Designing a minibinder against a Moraxella PIN domain protein

The starting design is a 63-residue minibinder with three helices, two of which lie against the target, a PIN domain-containing protein from Moraxella.

Target sequence: MNKYLLDTHIFIWAGCYPEKLPKHIASLLQNPSDVFYISMATFWEMQIKYQLGKLFLPRTLDELIKEIKKYHYYEILPITQTHILNLQTLEFHHKDPFDRMIISQAMCEHLTVLTVDSEIIKYPIECIS

Starting design: MSKDEEFEEMMKERLIWMLEVNGGKLSKEGVRRYVRRAALFNPVKDLEKIIEKLIEFVEELLQ

The predicted pose of the binder on its target:
């Protein structure tokens, strides 16, 4: 059993544009023995982009989160004090606050990050890209 | 076509692709997982009915 944390792009692509996923990530997401986390930071970023007109969503974020909780095919990872305080250890290769939170959570929770972001890969975390 | 019919047809093409990517293997639960993840971003009226039809579709492909 492996535990993964999806970055925001991977999460959106898995539902909306699966053909944009690298094939090995698409196959990995089908493994029933593994656990796939979505950070609350991802939902925070999505809410902002939705309100700014930069992300189209056919339902409210509340409805989206309710559907995720109903079927358990993703686990929602809350942001904790430990995750926030660990940000002090991160070099500034990546400046996006949402991606920096995902990196910090992966370090704290020992999760492998699913990403195509060349900046996230620079951090001392396990990545699949 | 209704939104449900459009989603079902889109998912048939996606499931064929997913079968290819996954080495010709996809269980019933694998179909449910894949379709439900897509439905997060594609609300439909009767998702469970669509899922059952798509399971049958994949089973016919694998026979």
């Amino acid at each position: 059993m492996n535990k993964y944390l999806l970055d925001t792009h991977i999460f959106i692509w898995a539902g909306c544009y699966p053909e944009k996923l690298p094939k090995h990530i698409a196959s990995l997401l089908q493994n029933p023995s593994d656990v796939f986390y979505i950070s609350m930071a991802t939902f925070w970023e999505m809410q902002i982009k939705y309100q700014l007109g930069k992300l189209f969503l056919p339902r409210t974020l509340d409805e989206l989160i309710k559907e995720i909780k109903k079927y358990h095919y993703y686990e929602i990872l809350p942001i904790t004090q430990t995750h926030i305080l660990n940000l002090q250890t991160l070099e500034f290769h990546h400046k996006d606050p949402f991606d920096r939170m995902i990196i910090s959570q992966a370090m704290c929770e020992h999760l492998t990050v699913l990403t195509v972001d060349s900046e996230i890969i620079k951090y001392p975390i396990e990545c699949i890209s | 076509m209704s939104k449900d019919e459009e989603f079902e047809e889109m998912m048939k093409e996606r499931l064929i692709w997913m079968l290819e990517v996954n080495g010709g293997k996809l269980s019933k639960e694998g179909v449910r997982r894949y379709v439900r993840r897509a439905a997060l971003f594609n609300p439909v009226k009767d998702l469970e009915k669509i899922i059952e039809k798509l399971i049958e579709f994949v089973e016919e492909l694998l026979q």

The binder's first helix runs past the target's Pro18, Ala26 and Ser27. Its second reaches from the target's Gln30 and Tyr73 to a largely nonpolar pocket around Phe11, Met46 and Leu64. Structures and outcomes alike are computed rather than measured, each effect coming from a comparison of predicted interfaces. Every round changes binder residues in the template, the best design so far.

Problem: What do Arg14Leu and Phe41Ile do together? Arg14 hydrogen-bonds to the target's backbone at Gly15 and Cys16 and touches Pro18. Phe41 sits among the target's Phe11, Gly15, Cys16, Met46, Leu57 and Leu64.

Solution: The variant is a poorer predicted binder, and the template stays. Leu14 rests on the target's Pro18 and Glu19 but cannot make arginine's hydrogen bonds. Ile41 gains the target's Ile12 and a backbone bond to Gly15, yet misses Met46 and Leu57. Either loss could be responsible.

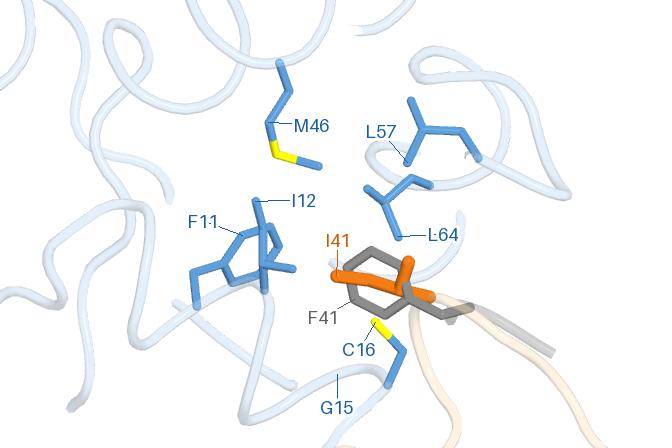
Phe41Ile near the target's Phe11, Met46 and Leu57, with the old side chain gray, the new one orange and target residues blue. Here and below, any dashes link polar atoms that lie close in one sampled model; the text goes by what most predictions agree on, which may be fewer bonds.

Problem: How do Met18Phe and Ala38Phe fare? Met18 lies against the target's Gln30, while Ala38 only grazes Gly15.

Solution: The pair underperforms in silico and is dropped. Phe18 spreads over the target's Ala26, Ser27 and Gln30, and Phe38 covers Gly15 and Pro18. However, the binder's Trp17 and Val21 each lose a contact and Arg14 loses a hydrogen bond, so the rings may crowd the first helix.

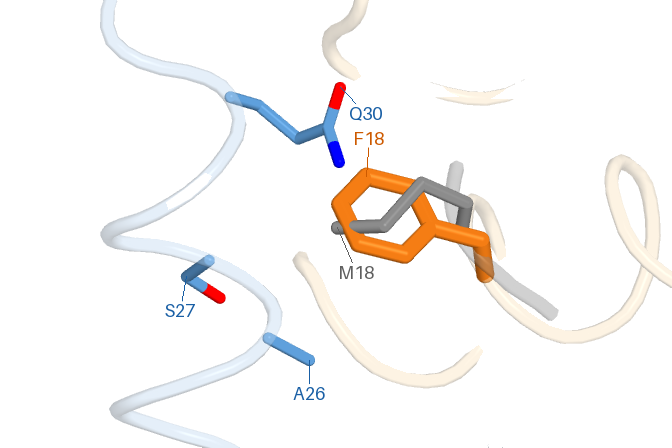
Met18Phe beside the target's Ala26, Ser27 and Gln30.

Problem: What follows from Phe41Met with Glu48Asp? Phe41 occupies the nonpolar pocket, and Glu48, on the third helix, brushes the target's Tyr71.

Solution: The result is far inferior by the score and is discarded. Met41 keeps most pocket contacts but loses the target's Met46, Asp48 has no lasting partner, and hydrogen bonds to the target's Gly15, Gln30 and Tyr73 disappear. A flexible chain may fill the pocket less well than a ring, though Asp48 could share the blame.

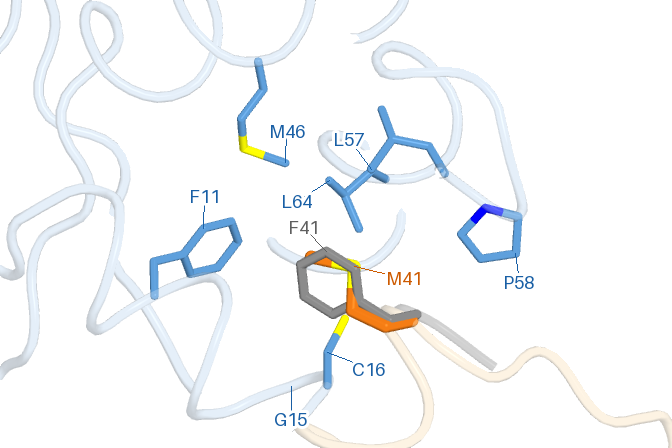
Phe41Met among the target's Phe11, Met46, Leu57 and Leu64.

Problem: What is the effect of Gly30Ala? The backbone of the binder's Gly30 hydrogen-bonds to the target's Gln30.

Solution: It is expected to reduce affinity, so glycine stays. Ala30 hardly meets the target's Gln30, and the binder's Glu29 loses its hydrogen bond to the target's Tyr73. Even a methyl group may hinder close approach here.

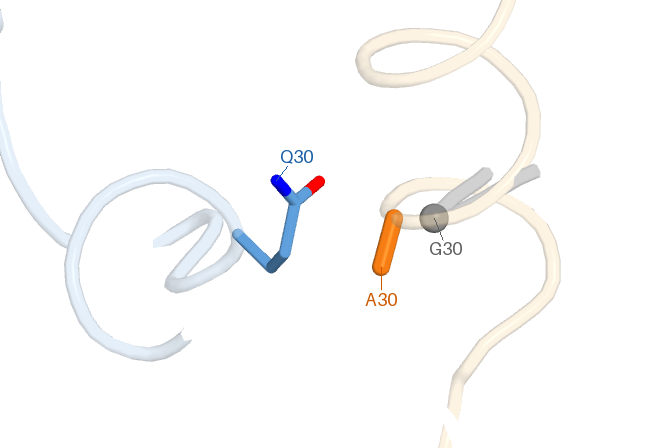
Gly30Ala next to the target's Gln30.

Problem: How does Ala38Gln with Glu48Phe compare? Ala38 has only a faint contact with the target's Gly15, as Glu48 does with Tyr71.

Solution: This design is a better predicted binder and becomes the template. Gln38 lies over the target's Gly15 and Pro18, while Phe48 finds no consistent contact. The binder's Arg14 gains a salt bridge to the target's Glu19, although some hydrogen bonds go. Glutamine may fill spare room more gently than the earlier phenylalanine, but neither change is tested alone.

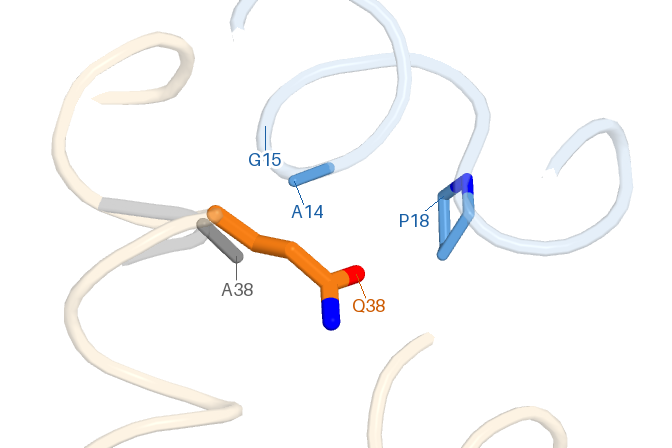
Ala38Gln by the target's Ala14, Gly15 and Pro18.

Problem: What happens with Phe41Gln alone? The old ring spans the target's pocket, from Gly15 and Cys16 to Phe11, Met46, Leu57 and Leu64.

Solution: Predicted affinity falls sharply, and the template is kept. Gln41 touches only the target's Gly15 and Cys16. A polar amide probably suits the greasy lining poorly, and all the replacements tried here miss Met46, suggesting that the ring's reach matters too.

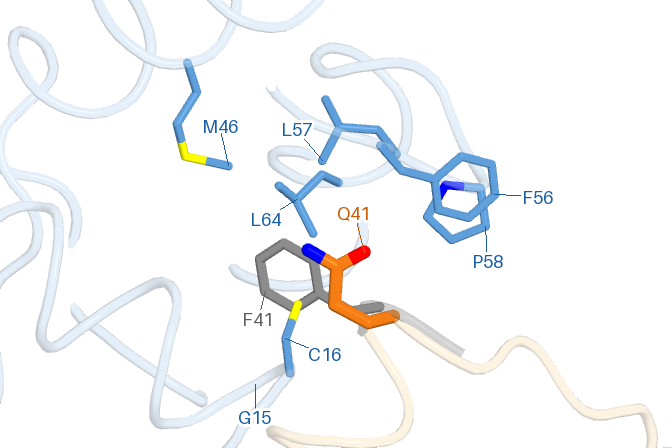
Phe41Gln with the target's Gly15, Cys16, Met46 and Leu64.

Problem: What comes of Tyr34Phe? In the current template, Tyr34 just skims the target's Pro18.

Solution: The change outperforms in silico and is carried forward. Phe34 settles against the target's Pro18 and Gln30, and the binder's Arg37 adds a hydrogen bond to the target's Tyr74. Only a hydroxyl has gone, so that group may have been awkward to bury or kept the ring from seating.

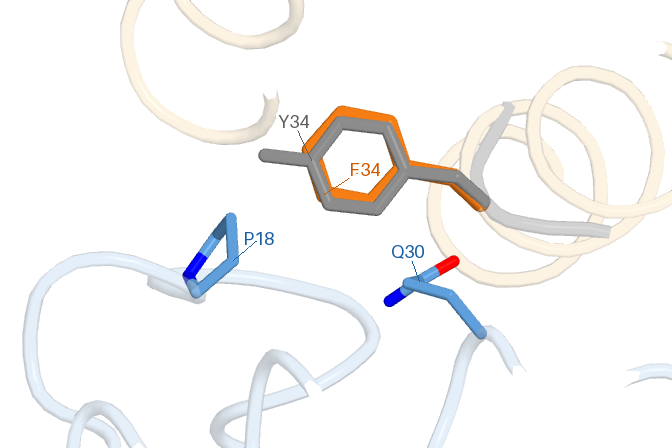
Tyr34Phe between the target's Pro18 and Gln30.

Problem: How does Arg37Thr fare? Arg37 hydrogen-bonds to the target's Tyr74 and to the backbone of Leu29 and Tyr73, and leans on all three.

Solution: The two designs are about level by the score, and the template stands. Thr37 makes none of those bonds and simply touches the target's Ala14 and Tyr74. Arginine's network may be worth little more than the cost of stripping water from its charge.

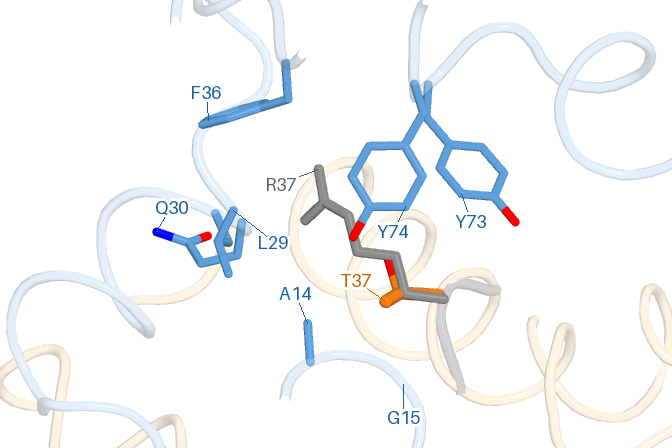
Arg37Thr near the target's Ala14, Leu29, Tyr73 and Tyr74.

Problem: What do Arg36Pro and Leu40Lys do together? Arg36 lies along the target's Tyr71 and Tyr73. Leu40 contacts the target's Glu67, Ile68, Tyr73 and Tyr74, and its backbone bonds to Arg59.

Solution: The variant is a far poorer predicted binder and is set aside. It cannot be placed reliably on the target, so new contacts are unknown. Proline probably disrupts the second helix, and lysine brings charge to a mostly nonpolar patch; either might suffice.

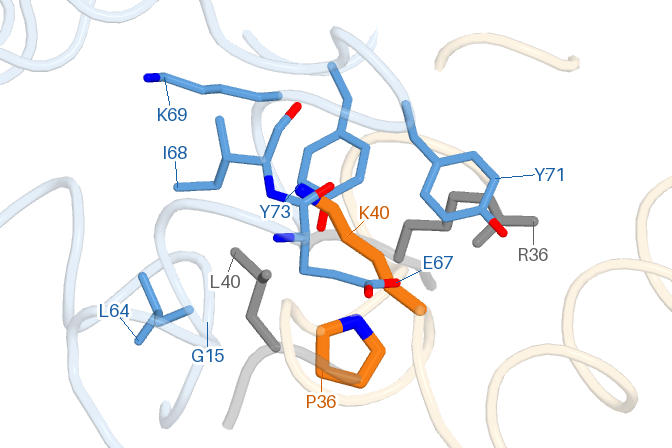
Arg36Pro and Leu40Lys, laid onto the template's pose, near the target's Glu67, Ile68, Tyr71 and Tyr73.

Problem: What about Arg37Gln? The arginine again starts with its bonds to the target's Leu29, Tyr73 and Tyr74.

Solution: Predicted affinity is essentially unchanged, and arginine remains. Gln37 keeps the backbone bond to the target's Leu29, adds one to Gln30 and rests on Tyr74. Like threonine, it suggests that the positive charge is dispensable; contact with Tyr74 is what all three share.

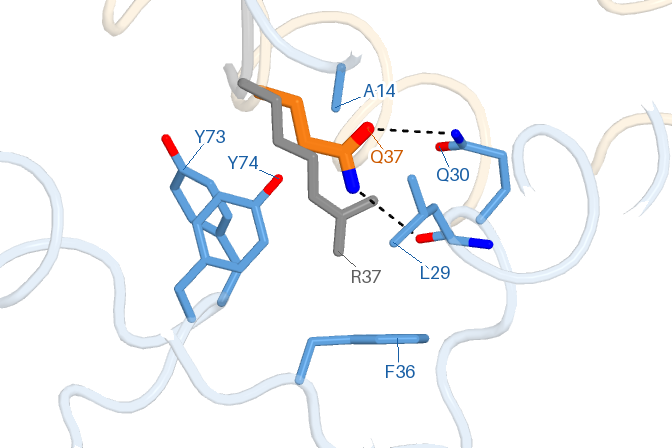
Arg37Gln beside the target's Leu29, Gln30 and Tyr74.

Problem: What does Asn42Tyr do? Asn42, in the loop after the second helix, has only glancing contact with the target's Pro58.

Solution: It performs about the same in silico and is not adopted. Tyr42 gets no better hold on the target's Pro58, so the added ring probably has little to lie against.

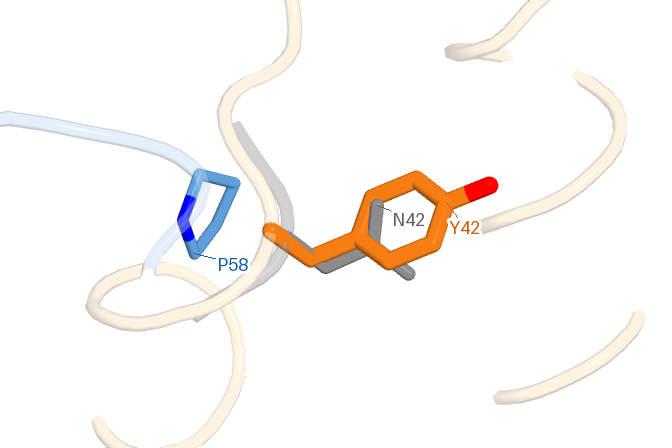
Asn42Tyr near the target's Pro58.

Problem: How does Trp17Asn with Leu40Trp compare? Trp17 covers the target's Pro18, Glu19 and Ala26, while Leu40 nestles against Glu67, Ile68, Tyr73 and Tyr74.

Solution: The pair is expected to reduce affinity greatly, so the template holds. Asn17 has no stable contact. Trp40 keeps the backbone bond to the target's Arg59 but leaves leucine's patch for Leu57, Arg59 and Leu64. One side chain seems too small and the other too bulky, though their effects cannot be separated.

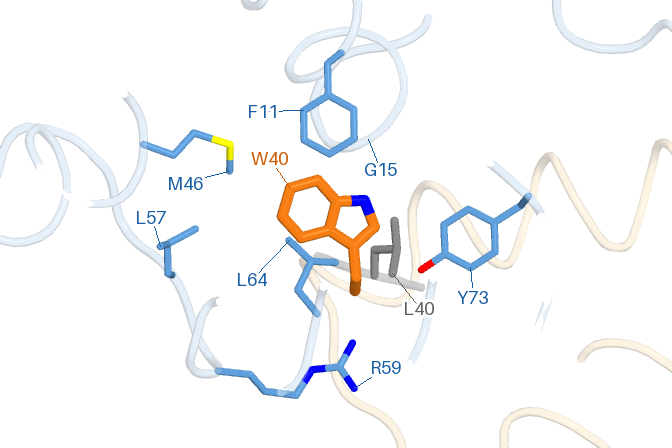
Leu40Trp among the target's Leu57, Arg59, Leu64 and Tyr73.

Problem: What results from Asn22Met and Arg36Ile? Asn22 hydrogen-bonds to the target's Ser27, and Arg36 rests on Tyr71 and Tyr73.

Solution: The design is superior by the score and takes over as the template. Met22 lies across the target's Ser27 and Gln30, and Ile36 keeps both tyrosine contacts. The binder's Val21 gains the target's Ala26 and Ser27, and its Glu29 bonds to Tyr73 again. Nonpolar side chains plausibly cover these surfaces at less cost in lost water, but the credit cannot be divided.

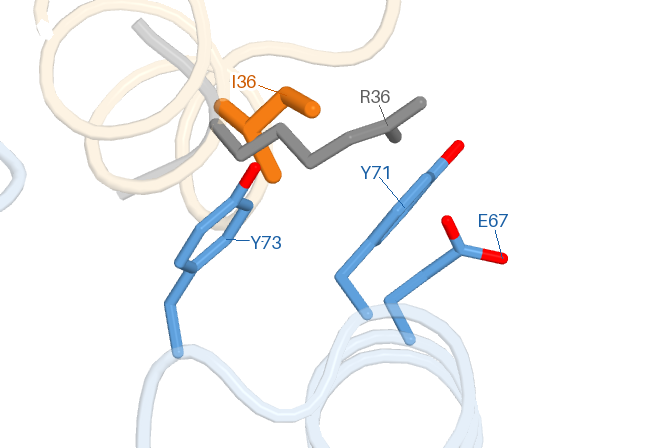
Arg36Ile by the target's Glu67, Tyr71 and Tyr73.

Problem: What happens with Arg33Trp and Phe34Trp? Arg33 stretches over the target's Gln30, Pro32 and Tyr73, and Phe34 now touches Pro18.

Solution: The variant underperforms badly in silico and is left behind. Trp34 reaches the target's Pro18, Leu21 and Gln30, but Trp33 retains only Tyr73, which the binder's Glu29 no longer touches. Two adjacent tryptophans may be too much bulk for this face.

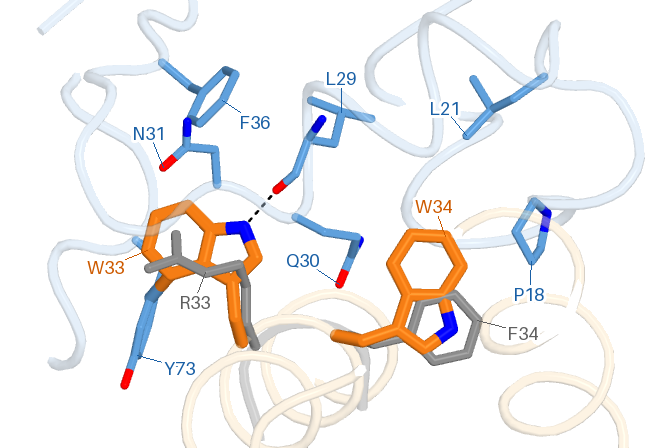
Arg33Trp and Phe34Trp with the target's Pro18, Leu21, Gln30 and Tyr73.

Problem: What is the effect of Arg32Trp? Arg32 sits at the fringe, scarcely meeting the target's Tyr73.

Solution: The variant is a comparable predicted binder, and the template is unchanged. Trp32 stays just as marginal, probably facing mostly solvent. The binder's Glu29 loses the target's Tyr73 here too, so that loss alone is unlikely to explain the previous round.

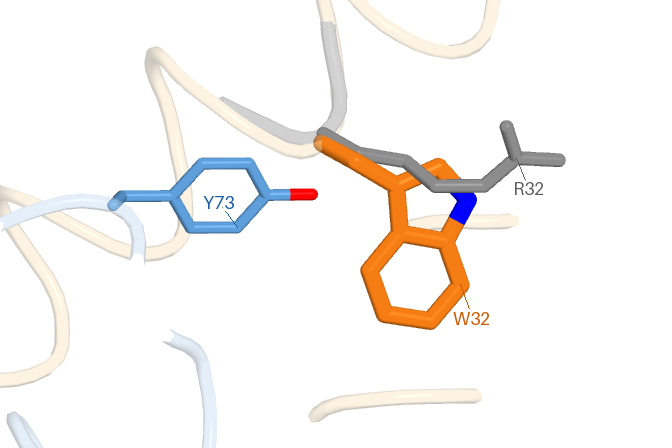
Arg32Trp near the target's Tyr73.

Problem: How do Val21Asn and Met22Leu fare? Val21 touches the target's Lys23, Ala26 and Ser27, and Met22 spans Ser27 and Gln30.

Solution: They are far inferior by the score and are not kept. Asn21 holds only the target's Lys23 and Leu22 only Ser27, while the binder's Gly30 loses its backbone bond. A more polar residue beside a shorter one probably loosens this end of the first helix.

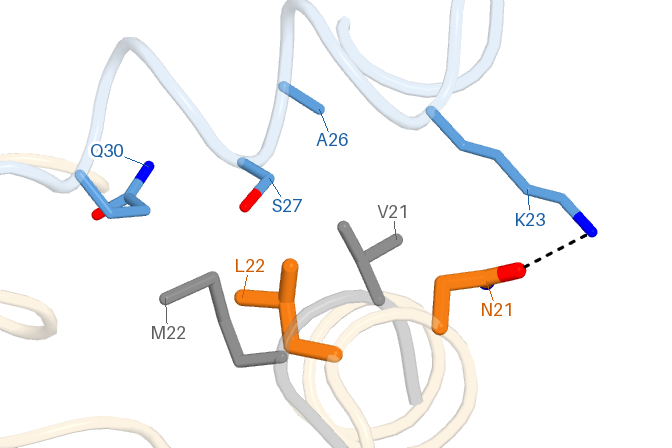
Val21Asn and Met22Leu along the target's Lys23, Ala26, Ser27 and Gln30.

Problem: What does Arg33Pro do? Arg33, within the second helix, contacts the target's Gln30, Pro32 and Tyr73.

Solution: A large drop in affinity is predicted, and the template stays. No trustworthy bound arrangement emerges. Proline lacks both arginine's reach and the backbone NH that a helix needs, so it likely distorts the binder's main contact helix.

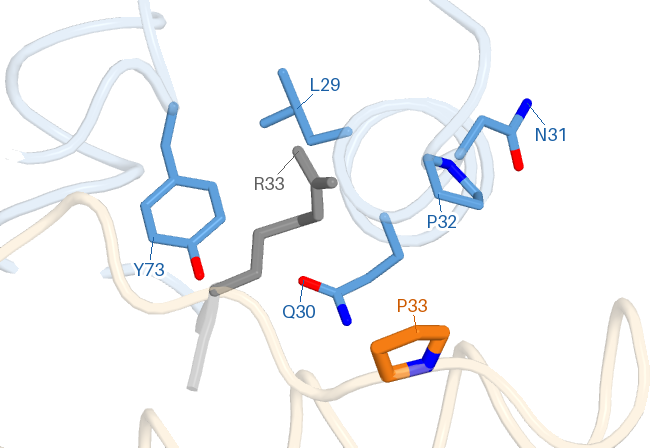
Arg33Pro, laid onto the template's pose, beside the target's Gln30, Pro32 and Tyr73.

The best design overall carries Asn22Met, Tyr34Phe, Arg36Ile, Ala38Gln and Glu48Phe. It is a far better predicted binder than the start, with a confidently modelled interface in which Phe48 now rests on the target's Tyr71.

Final design: MSKDEEFEEMMKERLIWMLEVMGGKLSKEGVRRFVIRQALFNPVKDLFKIIEKLIEFVEELLQ

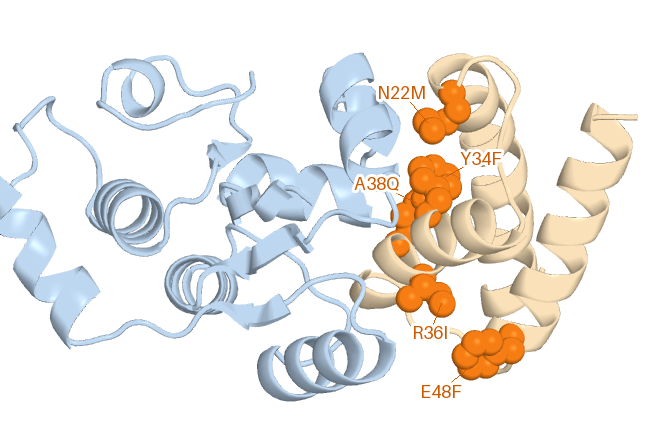
The whole final complex, with the target pale blue, the binder pale orange and side chains that differ from the start as orange spheres.

For this target, the predictions favor phenylalanine at binder position 41, filling the nonpolar pocket, and at 34, against the target's Pro18. They favor glycine at 30, close to the target's Gln30, and an unbroken second helix with a long side chain such as arginine at 33.

On evidence from paired changes, they also favor the binder's Arg14 for its polar bonds, the broad ring of Trp17, nonpolar Val21 and Met22 around the target's Ser27, mid-sized nonpolar Ile36 and Leu40 by the target's tyrosines, and Gln38 along with Phe48. Binder positions 32, 37 and 42 tolerate the substitutions tried. The things to avoid are proline in the second helix, a polar residue in the pocket and, less certainly, extra bulk at 18, 33, 34 or 40, since a side chain can gain contacts while the design as a whole fares worse.